The target is an ECF-type sigma factor from Sphingomonadaceae: MNDSHDPALLERLEDALLRLPRIQRDIFLAVRLDALSYGEIAERTGLTKRQVERLFAKALGNFSRNLRDPLRQRWRRWLR

The starting binder is an antibody Fv: VH: QVQLVQSGAEVKKPGASVKVSCKASGYFFILYYMHWVRQAPGQGLEWMGRIDPEDGETKYAPRLQDRVTMTRDTSTSTVYMELSSLRSEDTAVYYCARSPEYIYDLYWGQGTTVTVSS VL: DVVMTQSPLSLPVTLGQPASISCKSSQSLLRSNGNTDLHWFQQRPGQSPRRLIYKVSNRAKGVPDRFSGSGSGTDFTLKISRVEAEDVGVYYCMQDFQLLFTFGQGTRLEIK

Predicted starting complex, target first:
Amino acid sequence: MNDSHDPALLERLEDALLRLPRIQRDIFLAVRLDALSYGEIAERTGLTKRQVERLFAKALGNFSRNLRDPLRQRWRRWLR
Amino acid sequence: QVQLVQSGAEVKKPGASVKVSCKASGYFFILYYMHWVRQAPGQGLEWMGRIDPEDGETKYAPRLQDRVTMTRDTSTSTVYMELSSLRSEDTAVYYCARSPEYIYDLYWGQGTTVTVSS
Amino acid sequence: DVVMTQSPLSLPVTLGQPASISCKSSQSLLRSNGNTDLHWFQQRPGQSPRRLIYKVSNRAKGVPDRFSGSGSGTDFTLKISRVEAEDVGVYYCMQDFQLLFTFGQGTRLEIK
């Protein structure tokens, strides 16, 4: 939301999120954009709260790595 | 704020086709699935299928797979549902609905009324 | 394909009285991991459906505690302990198997 006026940043964030495993991406988006608690996510996924916490931690680490090492040119060309 | 805004009402004759659009805003369009669900007058909800906007992969309800086509345009964040060879029993309100893959969280559009009459 | 069957299809209820809606599936919805992907939705007149109950018995955010869900395997129930005027609408069960949705026919709840 706060960066909706910076297309280059949004594009970079989208690419970093696209490269997450799908379960990690869903959990990351649920926490960061939908403000769901780990307990709520556990209920909606059928995972335990501890499993959700571990997957979010992995998602955060992978997201950070993807931001530092952008494969954006390959992904963008492939997605076009 | 997540919004799903659908195209306006349609009146069609049997044998024609209809194409309903669903424009998404307020979220990362290609990161979520989009479903289409319809509701005939006085009837329940019927799942028609879903599309992954990332690569365009679709899955359709078996009863409709020969007549339904779902597509997307990532440049406009829009999903389309086309239903061909229309029959009177296709008269319904057609909804798009966004979901993640692993989290049960459907967000619905406002609905599009399609009327098929001779 | 899984078939979801609801009963009754029409449910007239006096204000303040309980209501009970049955949903039966043609196959067990119990997964090998113990999860059951059976959900309930409410559709008020003129509105899009909204989430009510997840995974048999978990109330969605903002849903009053007078709503409860129960059941297992193939037999599921939605209960409203005391029906209020705002509860008028149609109630659907839905099963979700890997993003393949199947809805019940719906139960229209009306105030007598």

The site is mostly helical. Heavy-chain CDR-H1 covers a hydrophobic patch formed by target Leu17, Leu18, Leu29 and Leu33. CDR-H3 crosses a more polar surface around target Arg22, Asp26 and Arg44, and the light chain meets target Arg44 through Gly46. Numbering is sequential along each chain. All structures here are model-generated, and their binding effects are predicted rather than measured.

The first candidate combines heavy-chain P100H/Y102H with light-chain K55N, and its predicted affinity turns out lower than that of the start. In the starting design, CDR-H3 Pro100 rests on target Asp26, Tyr102 lies against target Arg22 and Ile23, and CDR-L2 Lys55 touches target Arg44, Thr45 and Gly46. The variant cannot be placed reliably, so the cause is unresolved. The start remains the running best.

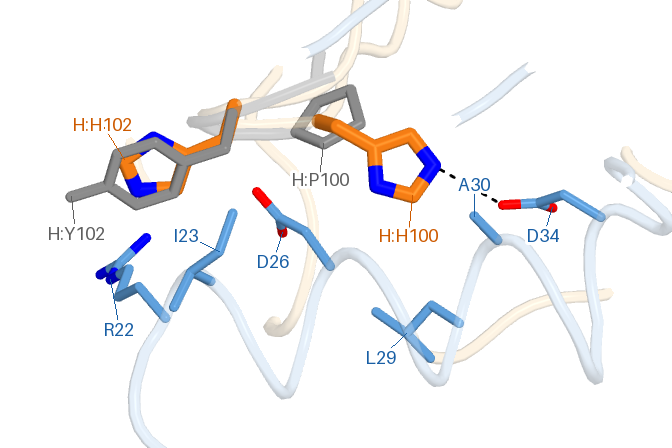
Heavy-chain P100H/Y102H near target Arg22, Ile23 and Asp26, with old side chains gray, new ones orange and target residues blue. Each close-up shows one of several predicted models, with close polar atoms joined by dashes; a bond that most other predictions lack is treated as absent in the text.

The heavy-chain P100N/Y102G variant is predicted to bind far less avidly than the running best. Tyr102 supplies both a ring for packing and a backbone hydrogen bond to target Asp26. Glycine removes the ring, and both replacements free the backbone, which may loosen CDR-H3. No dependable structure is available to check this.

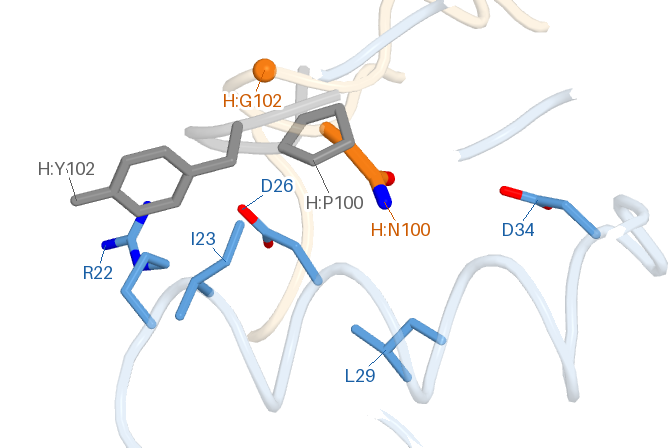
Heavy-chain P100N/Y102G beside target Arg22, Ile23 and Asp26.

For heavy-chain L31P/E54V, the computed verdict is a loss. CDR-H1 Leu31 sits among target Leu17, Leu18 and Leu29, while CDR-H2 Glu54 forms a salt bridge with target Arg25. The new contacts are uncertain, but proline offers less reach into the patch and valine cannot pair with a charge.

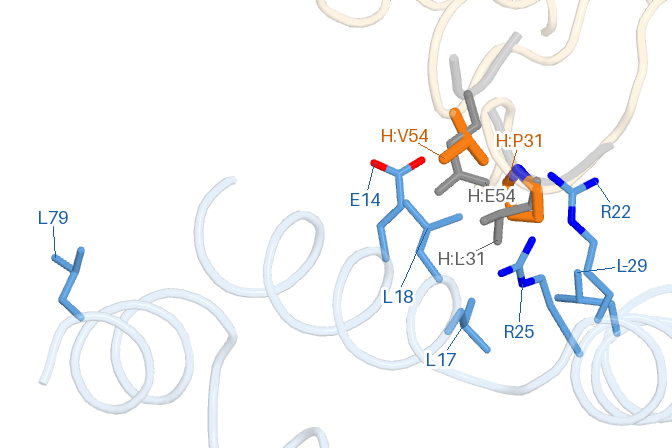
Heavy-chain L31P/E54V with target Leu17, Leu18, Arg25 and Leu29.

Predicted affinity following heavy-chain Y32S/Y33Q/Y102V turns out much lower. In CDR-H1, Tyr32 leans on target Leu29 and Tyr33 on target Arg22, which heavy-chain Tyr102 also touches. The variant finds no convincing position. Losing so much aromatic surface is a plausible cause, though the share of each ring is unknown.

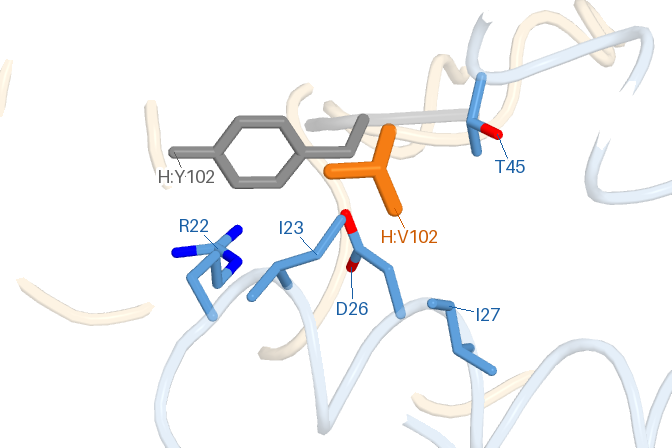
Heavy-chain Y102V, laid onto the earlier pose, near target Arg22, Ile23 and Asp26.

The candidate with heavy-chain I103H and light-chain Y54Q is expected to bind far less avidly than the running best. CDR-H3 Ile103 fits against target Asp26, Arg44 and Thr45, and light-chain framework Tyr54 also meets that arginine. Its long side chain may favor the nonpolar surfaces these replacements remove, although the new arrangement is too uncertain to read.

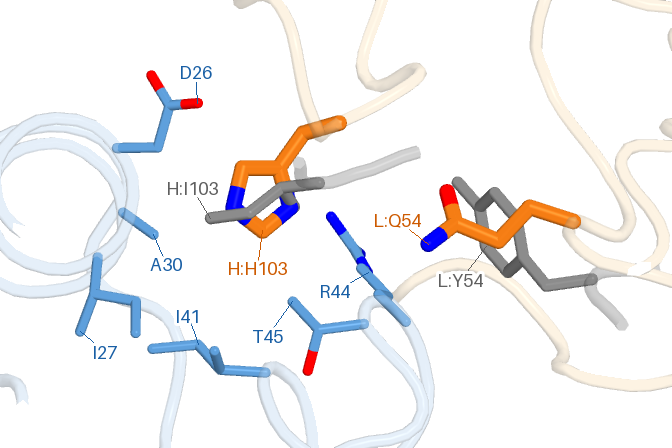
Heavy-chain I103H and light-chain Y54Q around target Asp26, Arg44 and Thr45.

For heavy-chain P100L/Y104F, the computed verdict is a large gain. Leu100 keeps the contact that proline makes with target Asp26, while Phe104, also in CDR-H3, only grazes target Arg44 where tyrosine lay against it. Elsewhere, heavy-chain Tyr32 gains a hydrogen bond to target Asp34, and heavy-chain Ile103 reaches target Ile41. The benefit may therefore come from the loops settling differently, with neither replacement separately credited. This candidate becomes the running best.

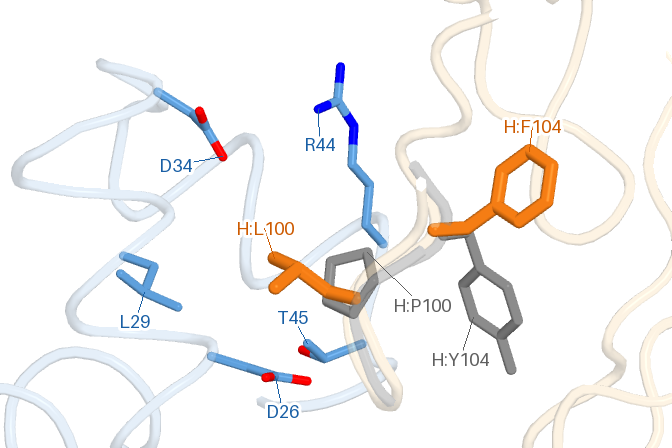
Heavy-chain P100L/Y104F with target Asp26, Asp34 and Arg44.

Modelled affinity following heavy-chain L31F/I103V/F104P turns out higher. Phe31 retains target Leu17, Leu18 and Leu29 and extends to Glu14 and Arg25, suggesting that a larger hydrophobic group covers the patch better. The shorter Val103 gives up target Ile27, Ile41 and Thr45 but picks up Ala30, and Pro104 restores packing against target Arg44. An unfavorable approach between that arginine and light-chain Arg51 disappears, as does a hydrogen bond from light-chain Asn35 to the target Thr45 backbone. All three replacements are carried forward.

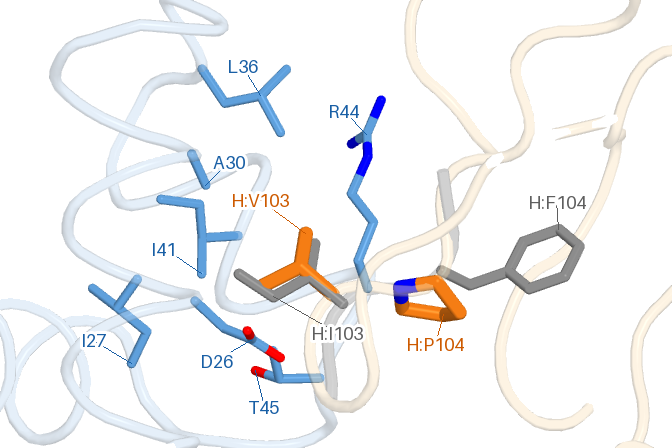
Heavy-chain I103V/F104P near target Ala30, Ile41 and Arg44.

The light-chain N35Q/F101W variant is predicted to bind about as well as the running best. In CDR-L1, Asn35 only brushes the target, whereas the longer glutamine hydrogen-bonds to the backbone of target Gly46. Position 101 in CDR-L3 makes no lasting contact with either ring. An added bond at the edge of a site may merely replace one made to water, and neither replacement is kept.

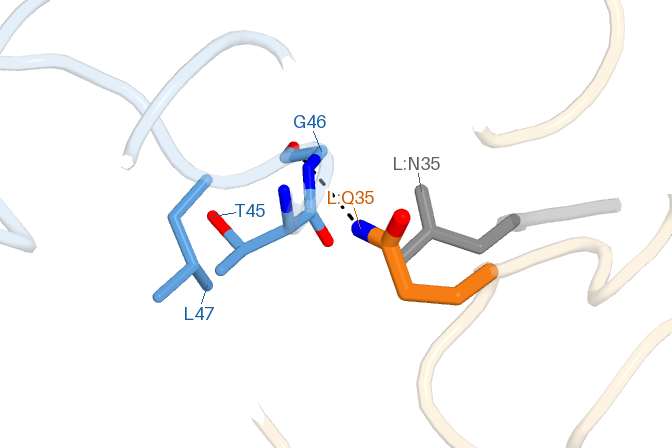
Light-chain N35Q beside target Thr45, Gly46 and Leu47.

For heavy-chain F31Q/P104K, the computed verdict is a large loss. No trustworthy pose emerges, but the old contacts suggest why. Glutamine would put a polar amide where Phe31 covers the target leucines, and lysine would bring positive charge to where Pro104 meets target Arg44.

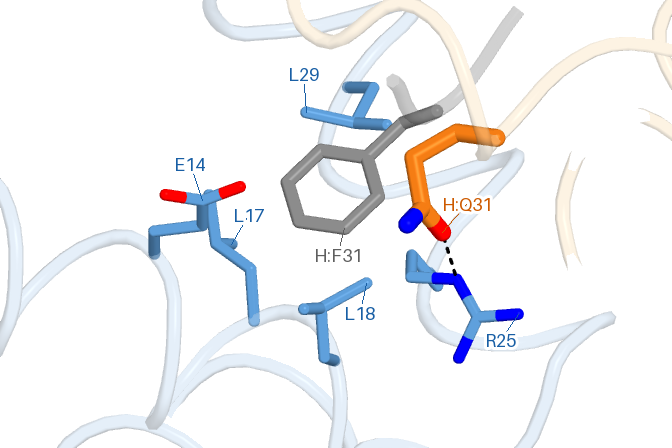
Heavy-chain F31Q with target Leu17, Leu18 and Leu29.

Predicted affinity following heavy-chain L100R/E101S/Y102H turns out much lower. Arg100 gains a salt bridge to target Asp34 but also comes close to the positive target Arg44. Ser101 hydrogen-bonds to target Asp26 while giving up the packing of Glu101 on target Arg22. His102 keeps the partners of tyrosine and adds a hydrogen bond to target Asp26. Meanwhile, heavy-chain Val103 and Asp105 stop packing against target Arg44. Repulsion, lost packing and the cost of burying polar groups probably outweigh the new bonds.

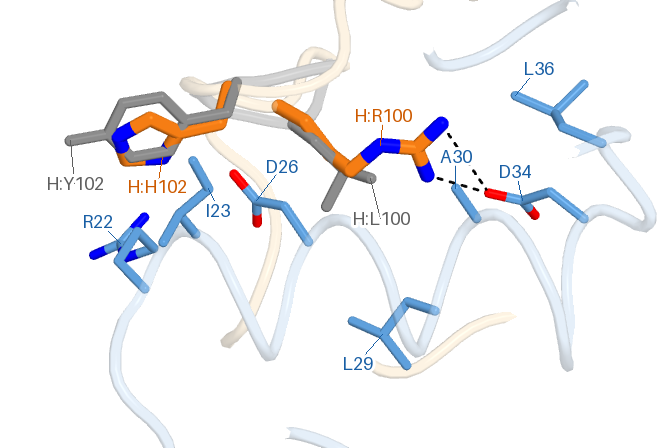
Heavy-chain L100R/Y102H near target Arg22, Asp26 and Asp34.

The heavy-chain F28S/R98Y variant is expected to bind far less avidly than the running best. CDR-H1 Phe28 touches target Met1, Glu14, Leu17 and Leu33, and CDR-H3 Arg98 pairs with target Asp34. Although the placement of the variant is unclear, serine is too small to cover the same surface and tyrosine cannot keep the salt bridge.

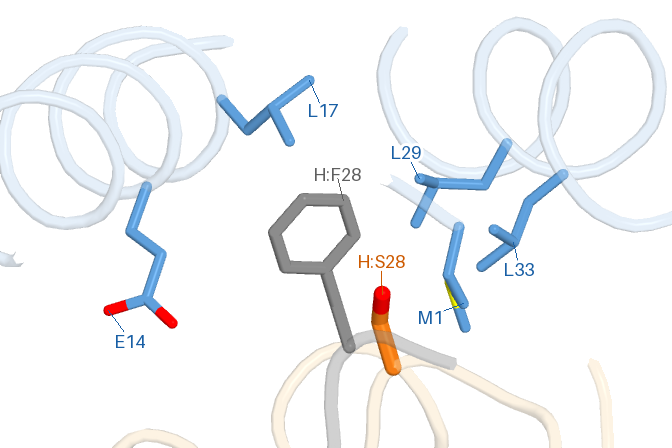
Heavy-chain F28S with target Glu14, Leu17 and Leu33.

For heavy-chain F28W/V103I, the computed verdict is a gain. Trp28 keeps target Glu14, Leu17 and Leu33, exchanges Met1 for Leu10 and Leu13, and hydrogen-bonds to Glu14. An indole, with its broad face and NH group, seems well suited to leucines bordered by an acid. The restored Ile103 regains target Ile41 and leaves Asp26. Light-chain Asn35 recovers its bond to target Thr45, while heavy-chain Asp52 loses a salt bridge to target Arg22. Both replacements enter the running best.

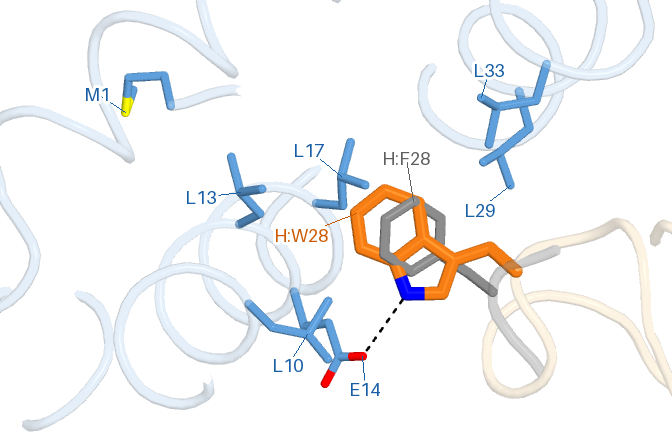
Heavy-chain F28W among target Leu10, Leu13, Glu14, Leu17 and Leu33.

Modelled affinity following heavy-chain F31N/Y33F/L100G turns out much lower. The binder shifts on the target. Position 31 leaves the leucine patch and scarcely reaches target Arg54, position 33 moves from target Arg22 to Thr48 and Arg50, and position 100 trades target Asp26 for a glancing touch on Gln51. Removing the hydrophobic bulk of Phe31 and Leu100 may release the original pose.

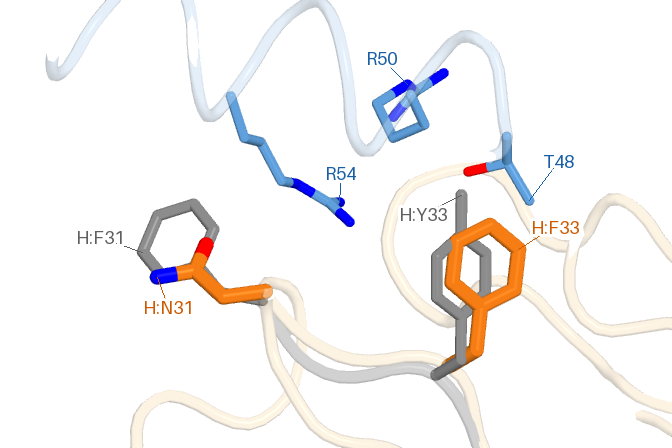
Heavy-chain F31N/Y33F near target Thr48, Arg50 and Arg54, with the old binder laid onto the new pose.

The heavy-chain F31M/R98K variant is predicted to bind about as well as the running best. Methionine covers the same target leucines as phenylalanine and keeps its backbone hydrogen bond to target Arg22, though it misses Arg25. Lys98 loses the salt bridge to target Asp34. Unless the effects cancel, position 31 needs hydrophobic bulk more than a ring, and that bridge is dispensable. The running best is unchanged.

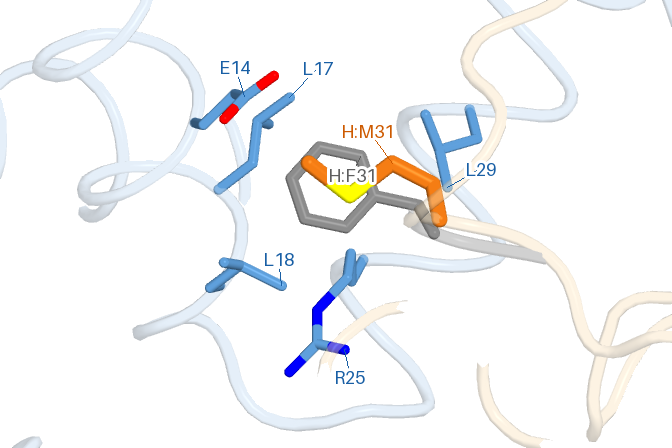
Heavy-chain F31M with target Leu17, Leu18, Arg25 and Leu29.

For heavy-chain Y33R/Y102R, the computed verdict is a large loss. Where Tyr33 lay against target Arg22, Arg33 places a like charge. Arg102 preserves the contacts of tyrosine with target Arg22, Ile23 and Asp26 but adds further positive charge there, and heavy-chain Pro104 slips off target Arg44. Repulsion around target Arg22 is the likeliest explanation.

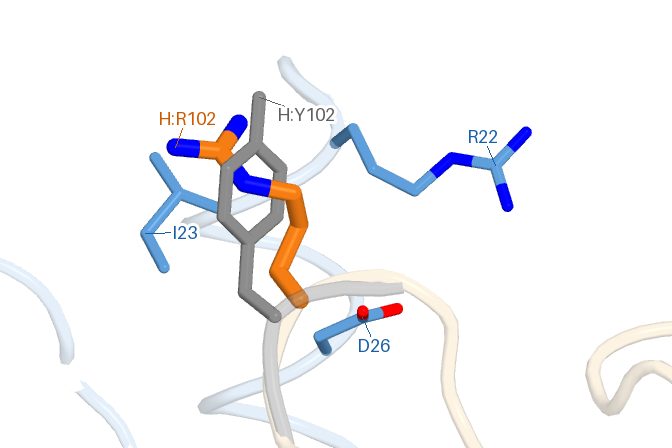
Heavy-chain Y102R beside target Arg22, Ile23 and Asp26.

The best design overall carries heavy-chain F28W/L31F/P100L/Y104P, with position 103 back at isoleucine and the light chain unchanged. It is predicted to bind far better than the start, and its interface is modelled with confidence.

Its sequence is: VH: QVQLVQSGAEVKKPGASVKVSCKASGYWFIFYYMHWVRQAPGQGLEWMGRIDPEDGETKYAPRLQDRVTMTRDTSTSTVYMELSSLRSEDTAVYYCARSLEYIPDLYWGQGTTVTVSS VL: DVVMTQSPLSLPVTLGQPASISCKSSQSLLRSNGNTDLHWFQQRPGQSPRRLIYKVSNRAKGVPDRFSGSGSGTDFTLKISRVEAEDVGVYYCMQDFQLLFTFGQGTRLEIK

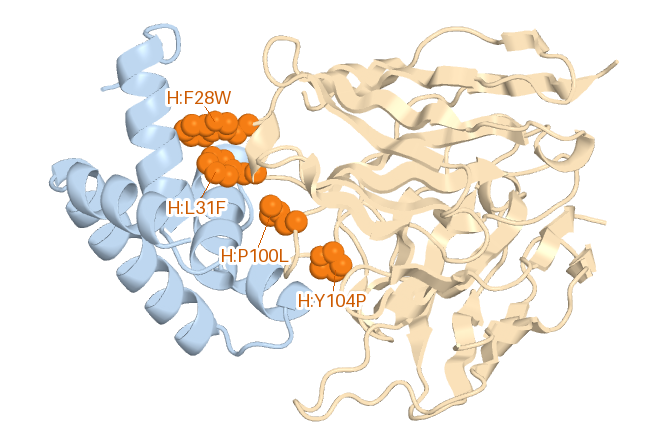
The whole final complex, with the target pale blue, the binder pale orange and side chains that differ from the start as orange spheres.

Against this target, the predictions favor an interface carried by the heavy chain, although each preference is inferred from replacements made in groups. CDR-H1 does best with large hydrophobic side chains over the target leucines: tryptophan at 28, and phenylalanine or methionine at 31. Heavy-chain Tyr32 bonds to target Asp34, while heavy-chain Tyr33, Glu101 and Tyr102 surround target Arg22, with backbone hydrogen bonds linking the latter pair to target Asp26. Elsewhere in CDR-H3, the favored residues are leucine at 100, a branched aliphatic at 103, proline at 104 and an aspartate at 105 to pair with target Arg44, supported by light-chain Tyr54 and Lys55. The predictions disfavor small or polar residues at heavy-chain 28, 31 and 100, loss of the interface tyrosines, and added positive charge near target Arg22 or Arg44.